Editing an antibody Fv against a bacterial aldolase/epimerase domain protein

Our target is a bacterial dihydroneopterin aldolase/epimerase domain-containing protein: MRILIEDLTFETILGILPHERTTPQRIRIDCAINYVYSDEQFINYADVASEIVRIMNDARFELIETALNVLASALKERFPLIDGLDLSIRKPDILPYCTVGVQQNFSF

Our starting binder is an antibody Fv, with heavy and light variable domains: VH: EVQLVESGGGLVQPGGSLRLSCAASGFTGSEILDHWVRQAPGKGLEWVAAINQDNGTTYYADSVKGRFTISADTSKNTAYLQMNSLRAEDTAVYYCSRDSIVKPQPVWGQGTLVTVSS VL: DIQMTQSPSSLSASVGDRVTITCRASQDISKYLAWYQQKPGKAPKLLIYSADKLESGVPSRFSGSRSGTDFTLTISSLQPEDFATYYCQQEWRQPRTFGQGTKVEIK

Backbone model:
């Protein structure tokens, strides 16, 4: 089974630039989850989305790459049924003519 | 077996300064958050400050902002709370606690008493 | 900052009673709410985390629940060792604010 969380959008501290360390910016996260579904065990996608938001707000990451690695570790620990993750984080507002971001796939 | 030990509490006059330490042992991992929480005599728990050890980000309660500074020395596995311009209302037992971003369930120290009195 | 409003401030109960303590968050905090027990002269002890998850070694008579921004700690049958002060704490964002506390006393 594959859960899709698309366009998870919120403001948070992310980045290394001086203004990024003090001013929240809008980010967009896409998350796709591979897992083994059964009638007795499932993953609540609202709980996954909340965990992502909490971690991003708590950690105030400097690098997107660090954020992706920490999110993957935390989600696997909290949701052990996860077999794979496809995570992306974008900064839609940092450049005037494009959206930039980093994406990573994780296998467990 | 994670253990936290606070030290540096004592009696100080109003306007004075103290530095508290929280030495950790047995805790391993990354994305560590160290916290200070205080409790005035007969009162409830009040969160005071936190530091993210990975990137140095600090957080303060409004009641202490500008007077208290949290810091950490990762080589000593120790967090500090520098308390300046102390007031009578800062009299409390100060607890340190530690969790991580991945596992936000903290362990607690035993507390150290700070008394601010003439 | 997220305010946590805890009620009642105190209650009197007998051994065997069902006790309910509530905590309301000033904004959505999802399930990120912890309950602590504190006895005089001791550090707080974690009972419940993530609104309804029981900490290891905590008796099953303790339970937590959530409805929106309202959170409840229930002690199904109060025991002599349960007379203490109880605090909620939100785990959603910094500062990790506490409720005012609820003192549970012998009636």
């Amino acid at each position: 089974m594959r859960i899709l969380i698309e366009d998870l959008t919120f403001e948070t501290i992310l980045g290394i630039l001086p203004h990024e360390r003090t001013t929240p910016q809008r980010i967009r996260i896409d998350c796709a989850i591979n897992y083994v579904y059964s009638d007795e065990q499932f993953i609540n996608y609202a709980d996954v989305a909340s965990e992502i938001v909490r971690i991003m707000n708590d950690a105030r990451f400097e690098l997107i790459e660090t954020a992706l690695n920490v999110l993957a570790s935390a989600l696997k620990e909290r949701f052990p049924l996860i077999d794979g993750l496809d995570l992306s984080i974008r900064k839609p507002d940092i450049l005037p003519y494009c959206t930039v971001g980093v994406q990573q796939n994780f296998s467990f | 077996e994670v253990q936290l030990v606070e030290s540096g509490g004592g009696l100080v006059q109003p306007g004075g300064s103290l530095r508290l330490s929280c030495a950790a042992s047995g805790f391993t991992g990354s994305e560590i958050l160290d916290h200070w929480v205080r409790q005035a005599p007969g009162k409830g728990l009040e969160w005071v400050a936190a530091i993210n050890q990975d990137n140095g980000t600090t957080y303060y309660a409004d009641s202490v902002k500008g007077r208290f500074t949290i810091s950490a020395d990762t080589s000593k596995n120790t967090a500090y709370l520098q308390m300046n311009s102390l007031r009578a209302e800062d009299t409390a037992v100060y607890y340190c606690s530690r969790d991580s971003i991945v596992k936000p369930q903290p362990v607690w120290g035993q507390g150290t008493l700070v008394t601010v009195s003439s | 900052d997220i305010q946590m409003t805890q009620s009642p401030s105190s209650l009197s109960a007998s051994v065997g009673d069902r006790v309910t303590i509530t905590c309301r968050a000033s904004q959505d905090i999802s399930k990120y709410l912890a309950w602590y027990q504190q006895k005089p002269g001791k550090a707080p002890k974690l009972l419940i985390y993530s609104a309804d998850k029981l900490e290891s070694g905590v008796p099953s008579r303790f339970s937590g629940s959530r409805s929106g921004t309202d959170f409840t700690l229930t002690i199904s049958s109060l025991q002599p060792e349960d007379f203490a002060t109880y605090y909620c704490q939100q785990e959603w964002r910094q500062p990790r604010t506490f409720g005012q506390g609820t003192k549970v006393e012998i009636k």

The site is mostly helical. It takes in a charged target stretch from D47 to A59, a loop from R60 to E62, and a helix bearing V70, A74 and R78. The light chain lies mainly along the charged stretch, while the heavy chain covers its far end, the loop and the other helix.

Binder residues always carry the label heavy or light, and numbering is sequential along each chain. Every structure here, and every verdict on whether binding rises, falls or holds, is computed rather than measured. Each candidate is made from the current lead, initially the starting design, and compared with it.

We begin with light E91D, which ranks about level and is not kept. Either acid at this CDR-L3 position only grazes target R54. Light Y32 stops packing on target R78, at no evident cost.

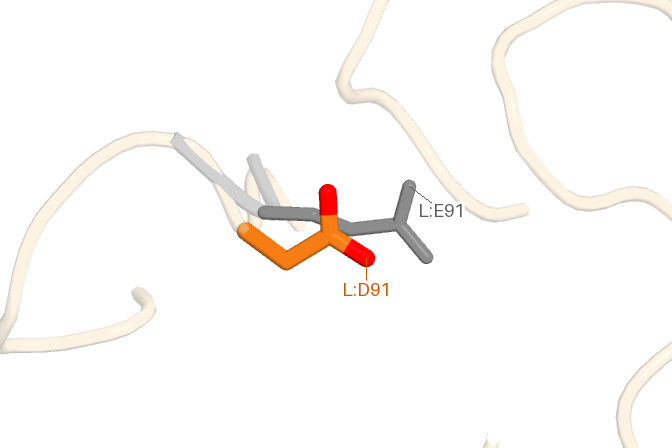
Light E91D, with the old side chain gray and the new one orange; target residues, blue in close-ups, are too distant to appear here. Throughout, dashed lines are the polar contacts of just the one model drawn; the description keeps to bonds found in a majority of the models.

Heavy P104V with light Y32M gives a poorer predicted binder. In CDR-L1, the tyrosine packs on target S50, R54 and R78 and hydrogen-bonds to E51 and R78. Methionine rests against target E51 and R54 but makes no such bonds. In CDR-H3, valine loosens the proline's contact with target R54, so either edit could be responsible.

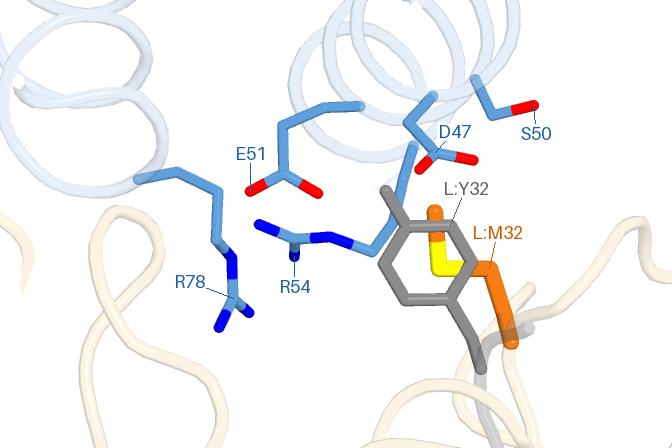
Light Y32M beside target D47, S50, E51, R54 and R78.

Heavy G29L leaves the ranking essentially unchanged, and the current lead stays. Neither glycine nor leucine at this CDR-H1 position makes lasting contact with the target.

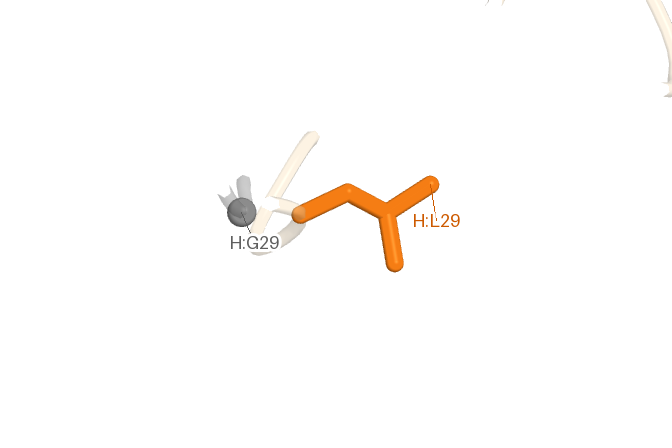
Heavy G29L, with no target residue near enough to draw.

Now take light Y32A by itself. Predicted binding is much weaker. Alanine merely brushes target R54, and the tyrosine's packing and hydrogen bonds are gone. We can infer that this polar patch suits a broad ring tipped with a hydroxyl, able to lie against long side chains while bonding to them.

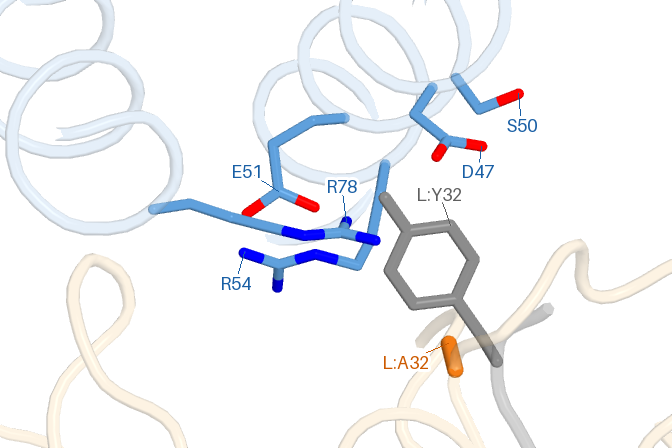
Light Y32A facing target D47, S50, E51, R54 and R78.

The candidate combining heavy Y59Q, light K31H and light Y32N scores far below the current lead. In CDR-H2, glutamine loses the hydrogen bond to the target D58 backbone and most of the contact with R60. Histidine touches target D47 without lysine's salt bridge. Asparagine bonds to target S50 and packs on R54, but gives up E51 and R78. Light W92 also comes off target R54. We cannot apportion these losses.

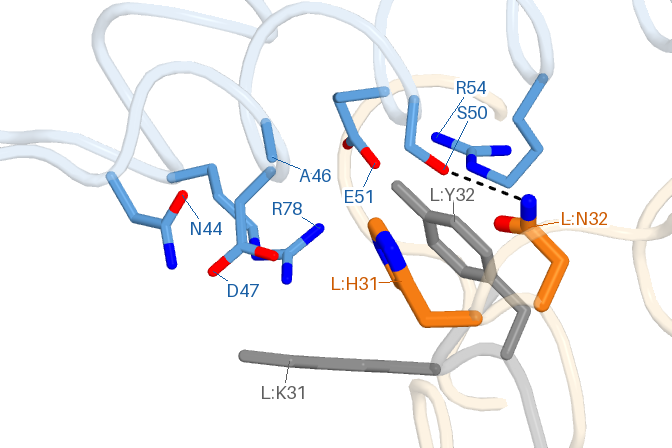
Light Y32N and light K31H near target D47, S50, E51, R54 and R78.

With light R93F and light R96I, both in CDR-L3, the modelled interface deteriorates sharply. Phenylalanine gains packing on target N57, but isoleucine makes no steady contact, and light Y32 no longer packs on target R78. The lost salt bridge from light R96 to target D58 is a plausible cause, even though that arginine sits close to the like charge of target R54.

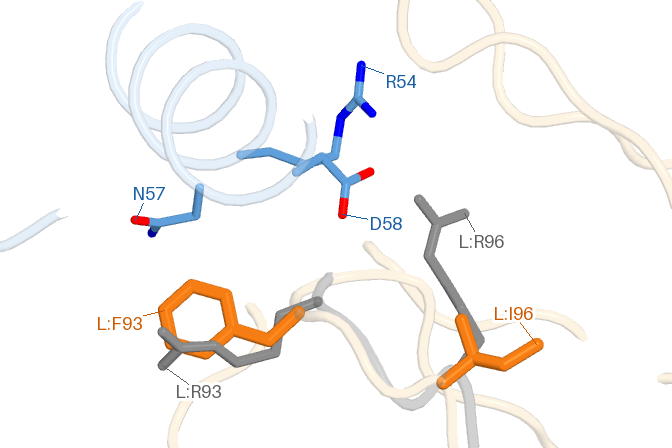
Light R93F and light R96I with target R54, N57 and D58.

Heavy Y59D with heavy V102S scores about even and is not carried forward. Aspartate trades the backbone bond at target D58 for a salt bridge with R60, while serine gives up packing on target A74. Elsewhere, heavy L33 settles against target D58, heavy T57 bonds to target R21, and light Y32 lets go of target R78. Gains and losses may simply cancel.

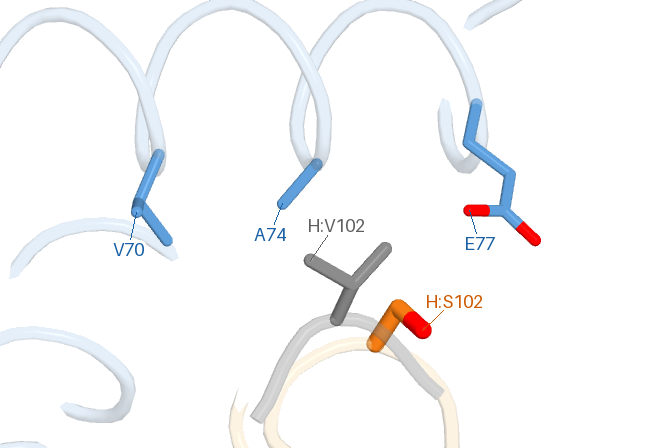
Heavy V102S beside target V70, A74 and E77.

Heavy L33A, in CDR-H1, ranks far lower. The leucine only skims target D58, yet with alanine the binder cannot be placed reliably on the target. The contacts do not explain this; perhaps leucine supports the neighboring loops.

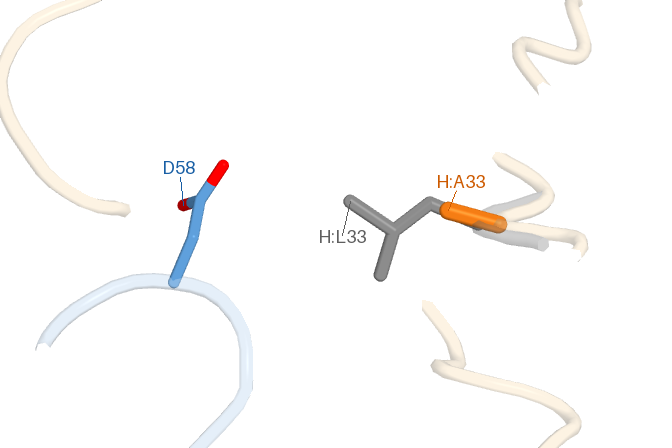
Heavy L33A near target D58, laid onto the current lead's pose.

Next come heavy I101Y, light Y32N and light R96N, and predicted binding is far weaker. In the current lead, heavy I101 of CDR-H3 nestles against target I55, D58 and A59, and its backbone bonds to R54. Tyrosine may be too bulky there, but the light-chain ring and the bridge to target D58 are removed too, and there is no trustworthy complex to inspect.

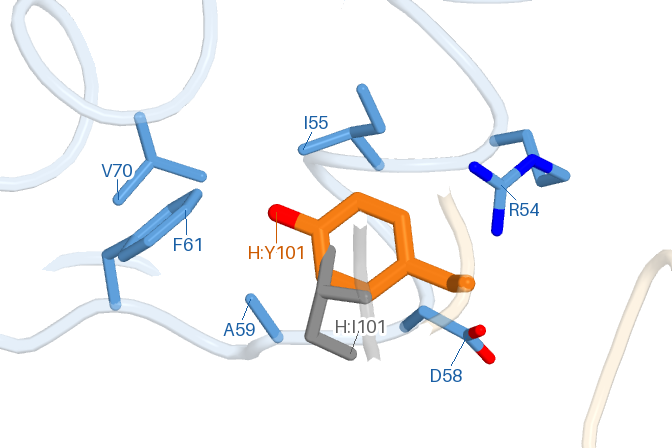
Heavy I101Y on the current lead's pose, among target R54, I55, D58, A59, F61 and V70.

Heavy I101W, light S30L and light Q94N together make a much poorer predicted binder, again with an uncertain placement. Tryptophan might crowd the isoleucine's niche, and leucine cannot reproduce serine's hydrogen bond to target S50. The replaced glutamine has only marginal contact with target D58.

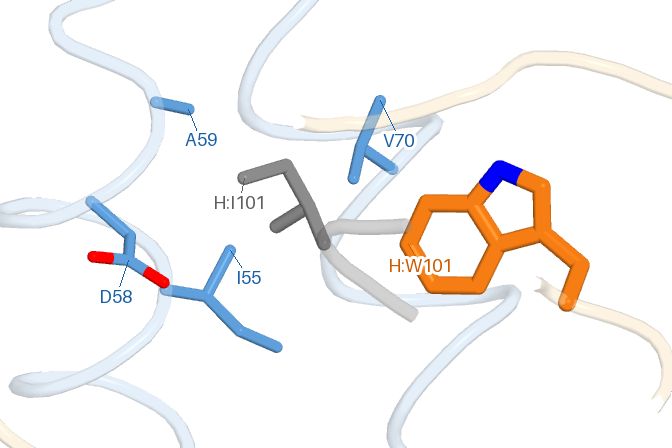
Heavy I101W overlaid on the current lead's pose, with target I55, D58, A59 and V70.

What about heavy I101Q, light K31H and light R96H? This candidate ranks far lower and finds no dependable binding position. Glutamine brings a polar amide to a partly nonpolar spot, and mostly uncharged histidines are probably poor substitutes in the salt bridges to target D47 and D58.

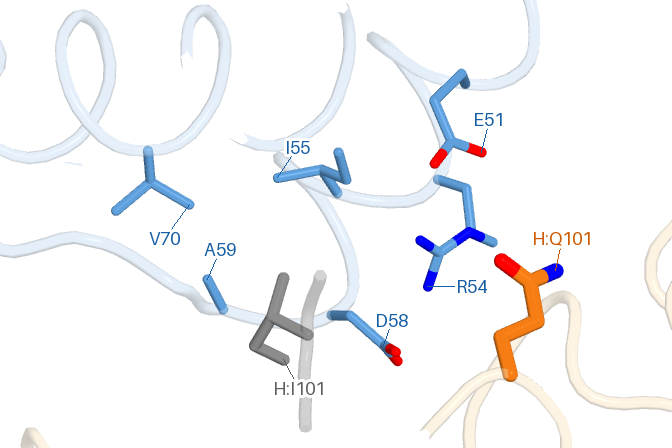
Heavy I101Q set into the current lead's pose, near target E51, R54, I55, D58, A59 and V70.

With light Q94M, the modelled interface improves, and this candidate becomes the current lead. Methionine, like glutamine, hardly reaches target D58, so the contacts leave the gain unexplained.

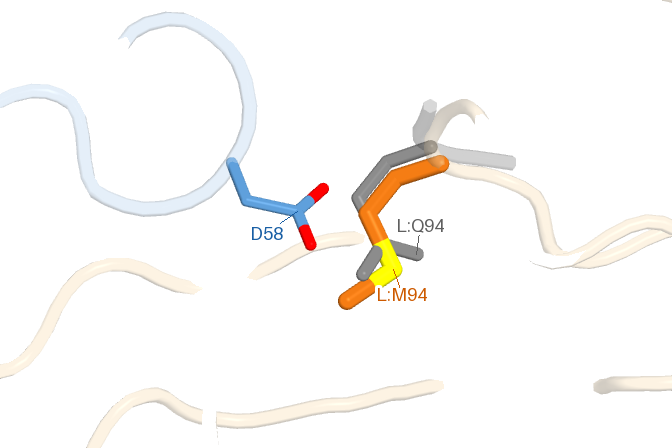
Light Q94M next to target D58.

Adding heavy I101T, light Y32G and light R96K gives a candidate that scores far below the current lead. No reliable complex emerges. Threonine offers less nonpolar surface to target I55 and A59, glycine removes the ring beside target E51 and R54, and lysine keeps the charge near target D58 with less reach. Any of these could contribute.

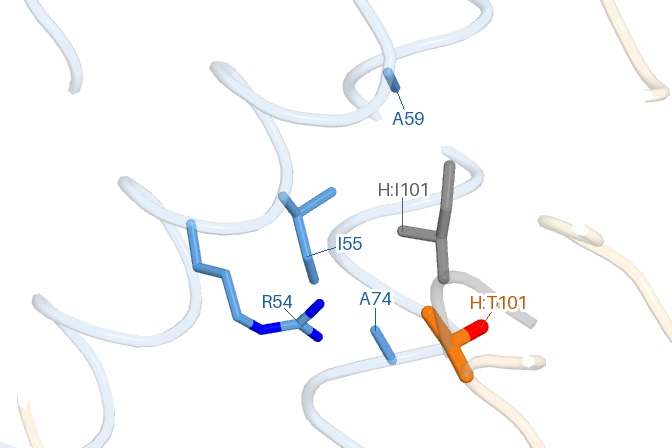
Heavy I101T superposed on the current lead's pose, with target R54, I55, A59 and A74.

Heavy E31Y, heavy Y59W and light S30F make predicted binding stronger, and all three join the current lead. Tyrosine extends the glutamate's contact with target V70 to T66. Tryptophan gives up the backbone bond to target D58 but packs on both D58 and R60. Phenylalanine lies against target S50 where serine bonded, and light Y32 now bonds to that residue. Broader aromatic packing plausibly outweighs the lost bonds, though no single edit can claim the gain.

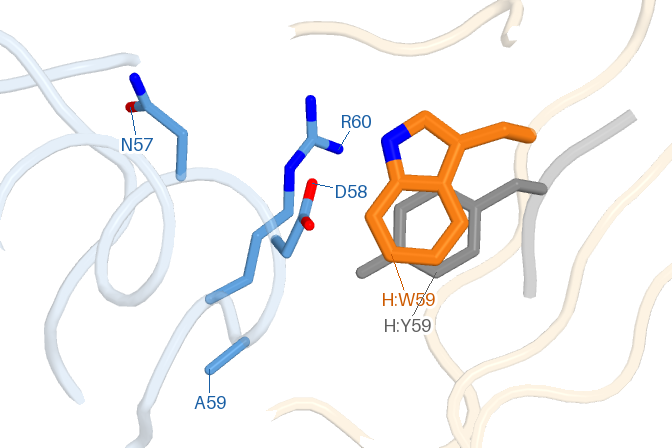
Heavy Y59W alongside target N57, D58, A59 and R60.

Heavy N52V with heavy V102I ranks higher, and we carry both forward. In CDR-H2, valine loses asparagine's bond to the target A59 backbone and only brushes D58 and A59. In CDR-H3, valine's contacts, by now target A74 and E77, give way to isoleucine's with V70, S73 and A74. Heavy P104 also gains packing on target R78. A closer fit along this helix may be the reason, but the edits are not tested apart.

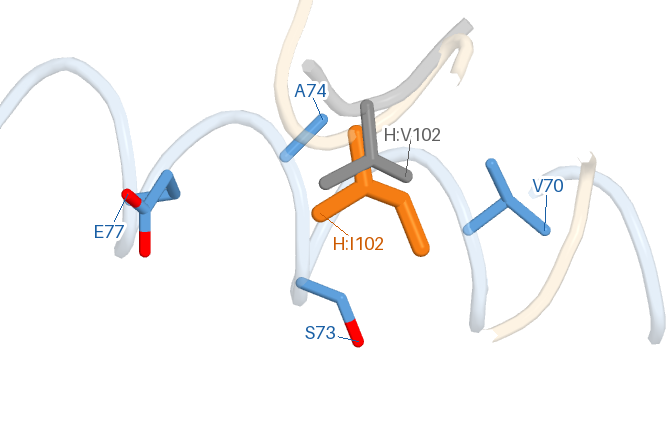
Heavy V102I with target V70, S73, A74 and E77.

Light W92Q is a poorer predicted binder, so the current lead stands. Tryptophan spreads across target S50, V53 and R54, whereas glutamine scarcely meets R54. A new bond from light Y32 to the target S50 backbone apparently cannot replace that broad contact.

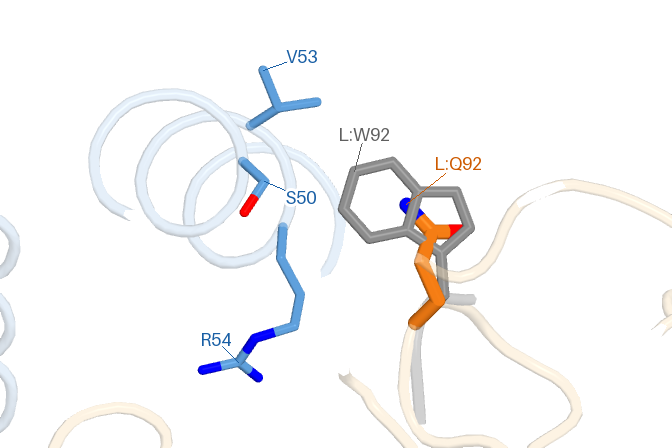
Light W92Q opposite target S50, V53 and R54.

The best design overall carries heavy E31Y, N52V, Y59W and V102I, with light S30F and Q94M. It ranks far higher than the start, and its interface is predicted with confidence.

Here is its sequence: VH: EVQLVESGGGLVQPGGSLRLSCAASGFTGSYILDHWVRQAPGKGLEWVAAIVQDNGTTWYADSVKGRFTISADTSKNTAYLQMNSLRAEDTAVYYCSRDSIIKPQPVWGQGTLVTVSS VL: DIQMTQSPSSLSASVGDRVTITCRASQDIFKYLAWYQQKPGKAPKLLIYSADKLESGVPSRFSGSRSGTDFTLTISSLQPEDFATYYCQQEWRMPRTFGQGTKVEIK

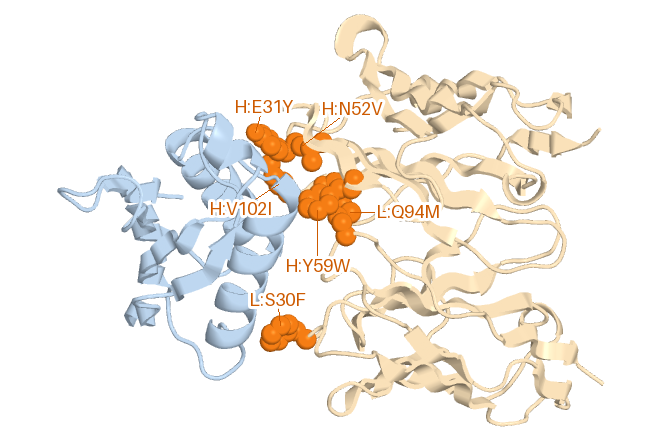
The whole final complex, with the target pale blue, the binder pale orange and the side chains that differ from the start as orange spheres.

So what does this target want? Along target S50 to R54, the predictions favor aromatic side chains, above all light Y32 for packing and hydrogen bonds, and also light W92. Single edits support both, as well as leucine at heavy 33 and methionine at light 94, despite their slight contact.

From combined edits, and so less certainly, the predictions favor light K31 and light R96 as positive partners for target D47 and D58. They also favor branched nonpolar side chains in CDR-H3, with heavy I101 against target I55 and A59 and heavy I102 against target V70 and A74. Rings at heavy 31, heavy 59 and light 30 extend the packing to either side.

The predictions argue against shrinking light Y32, light W92 or heavy L33, and against combinations that replace heavy I101 or give up the salt bridges to target D47 and D58.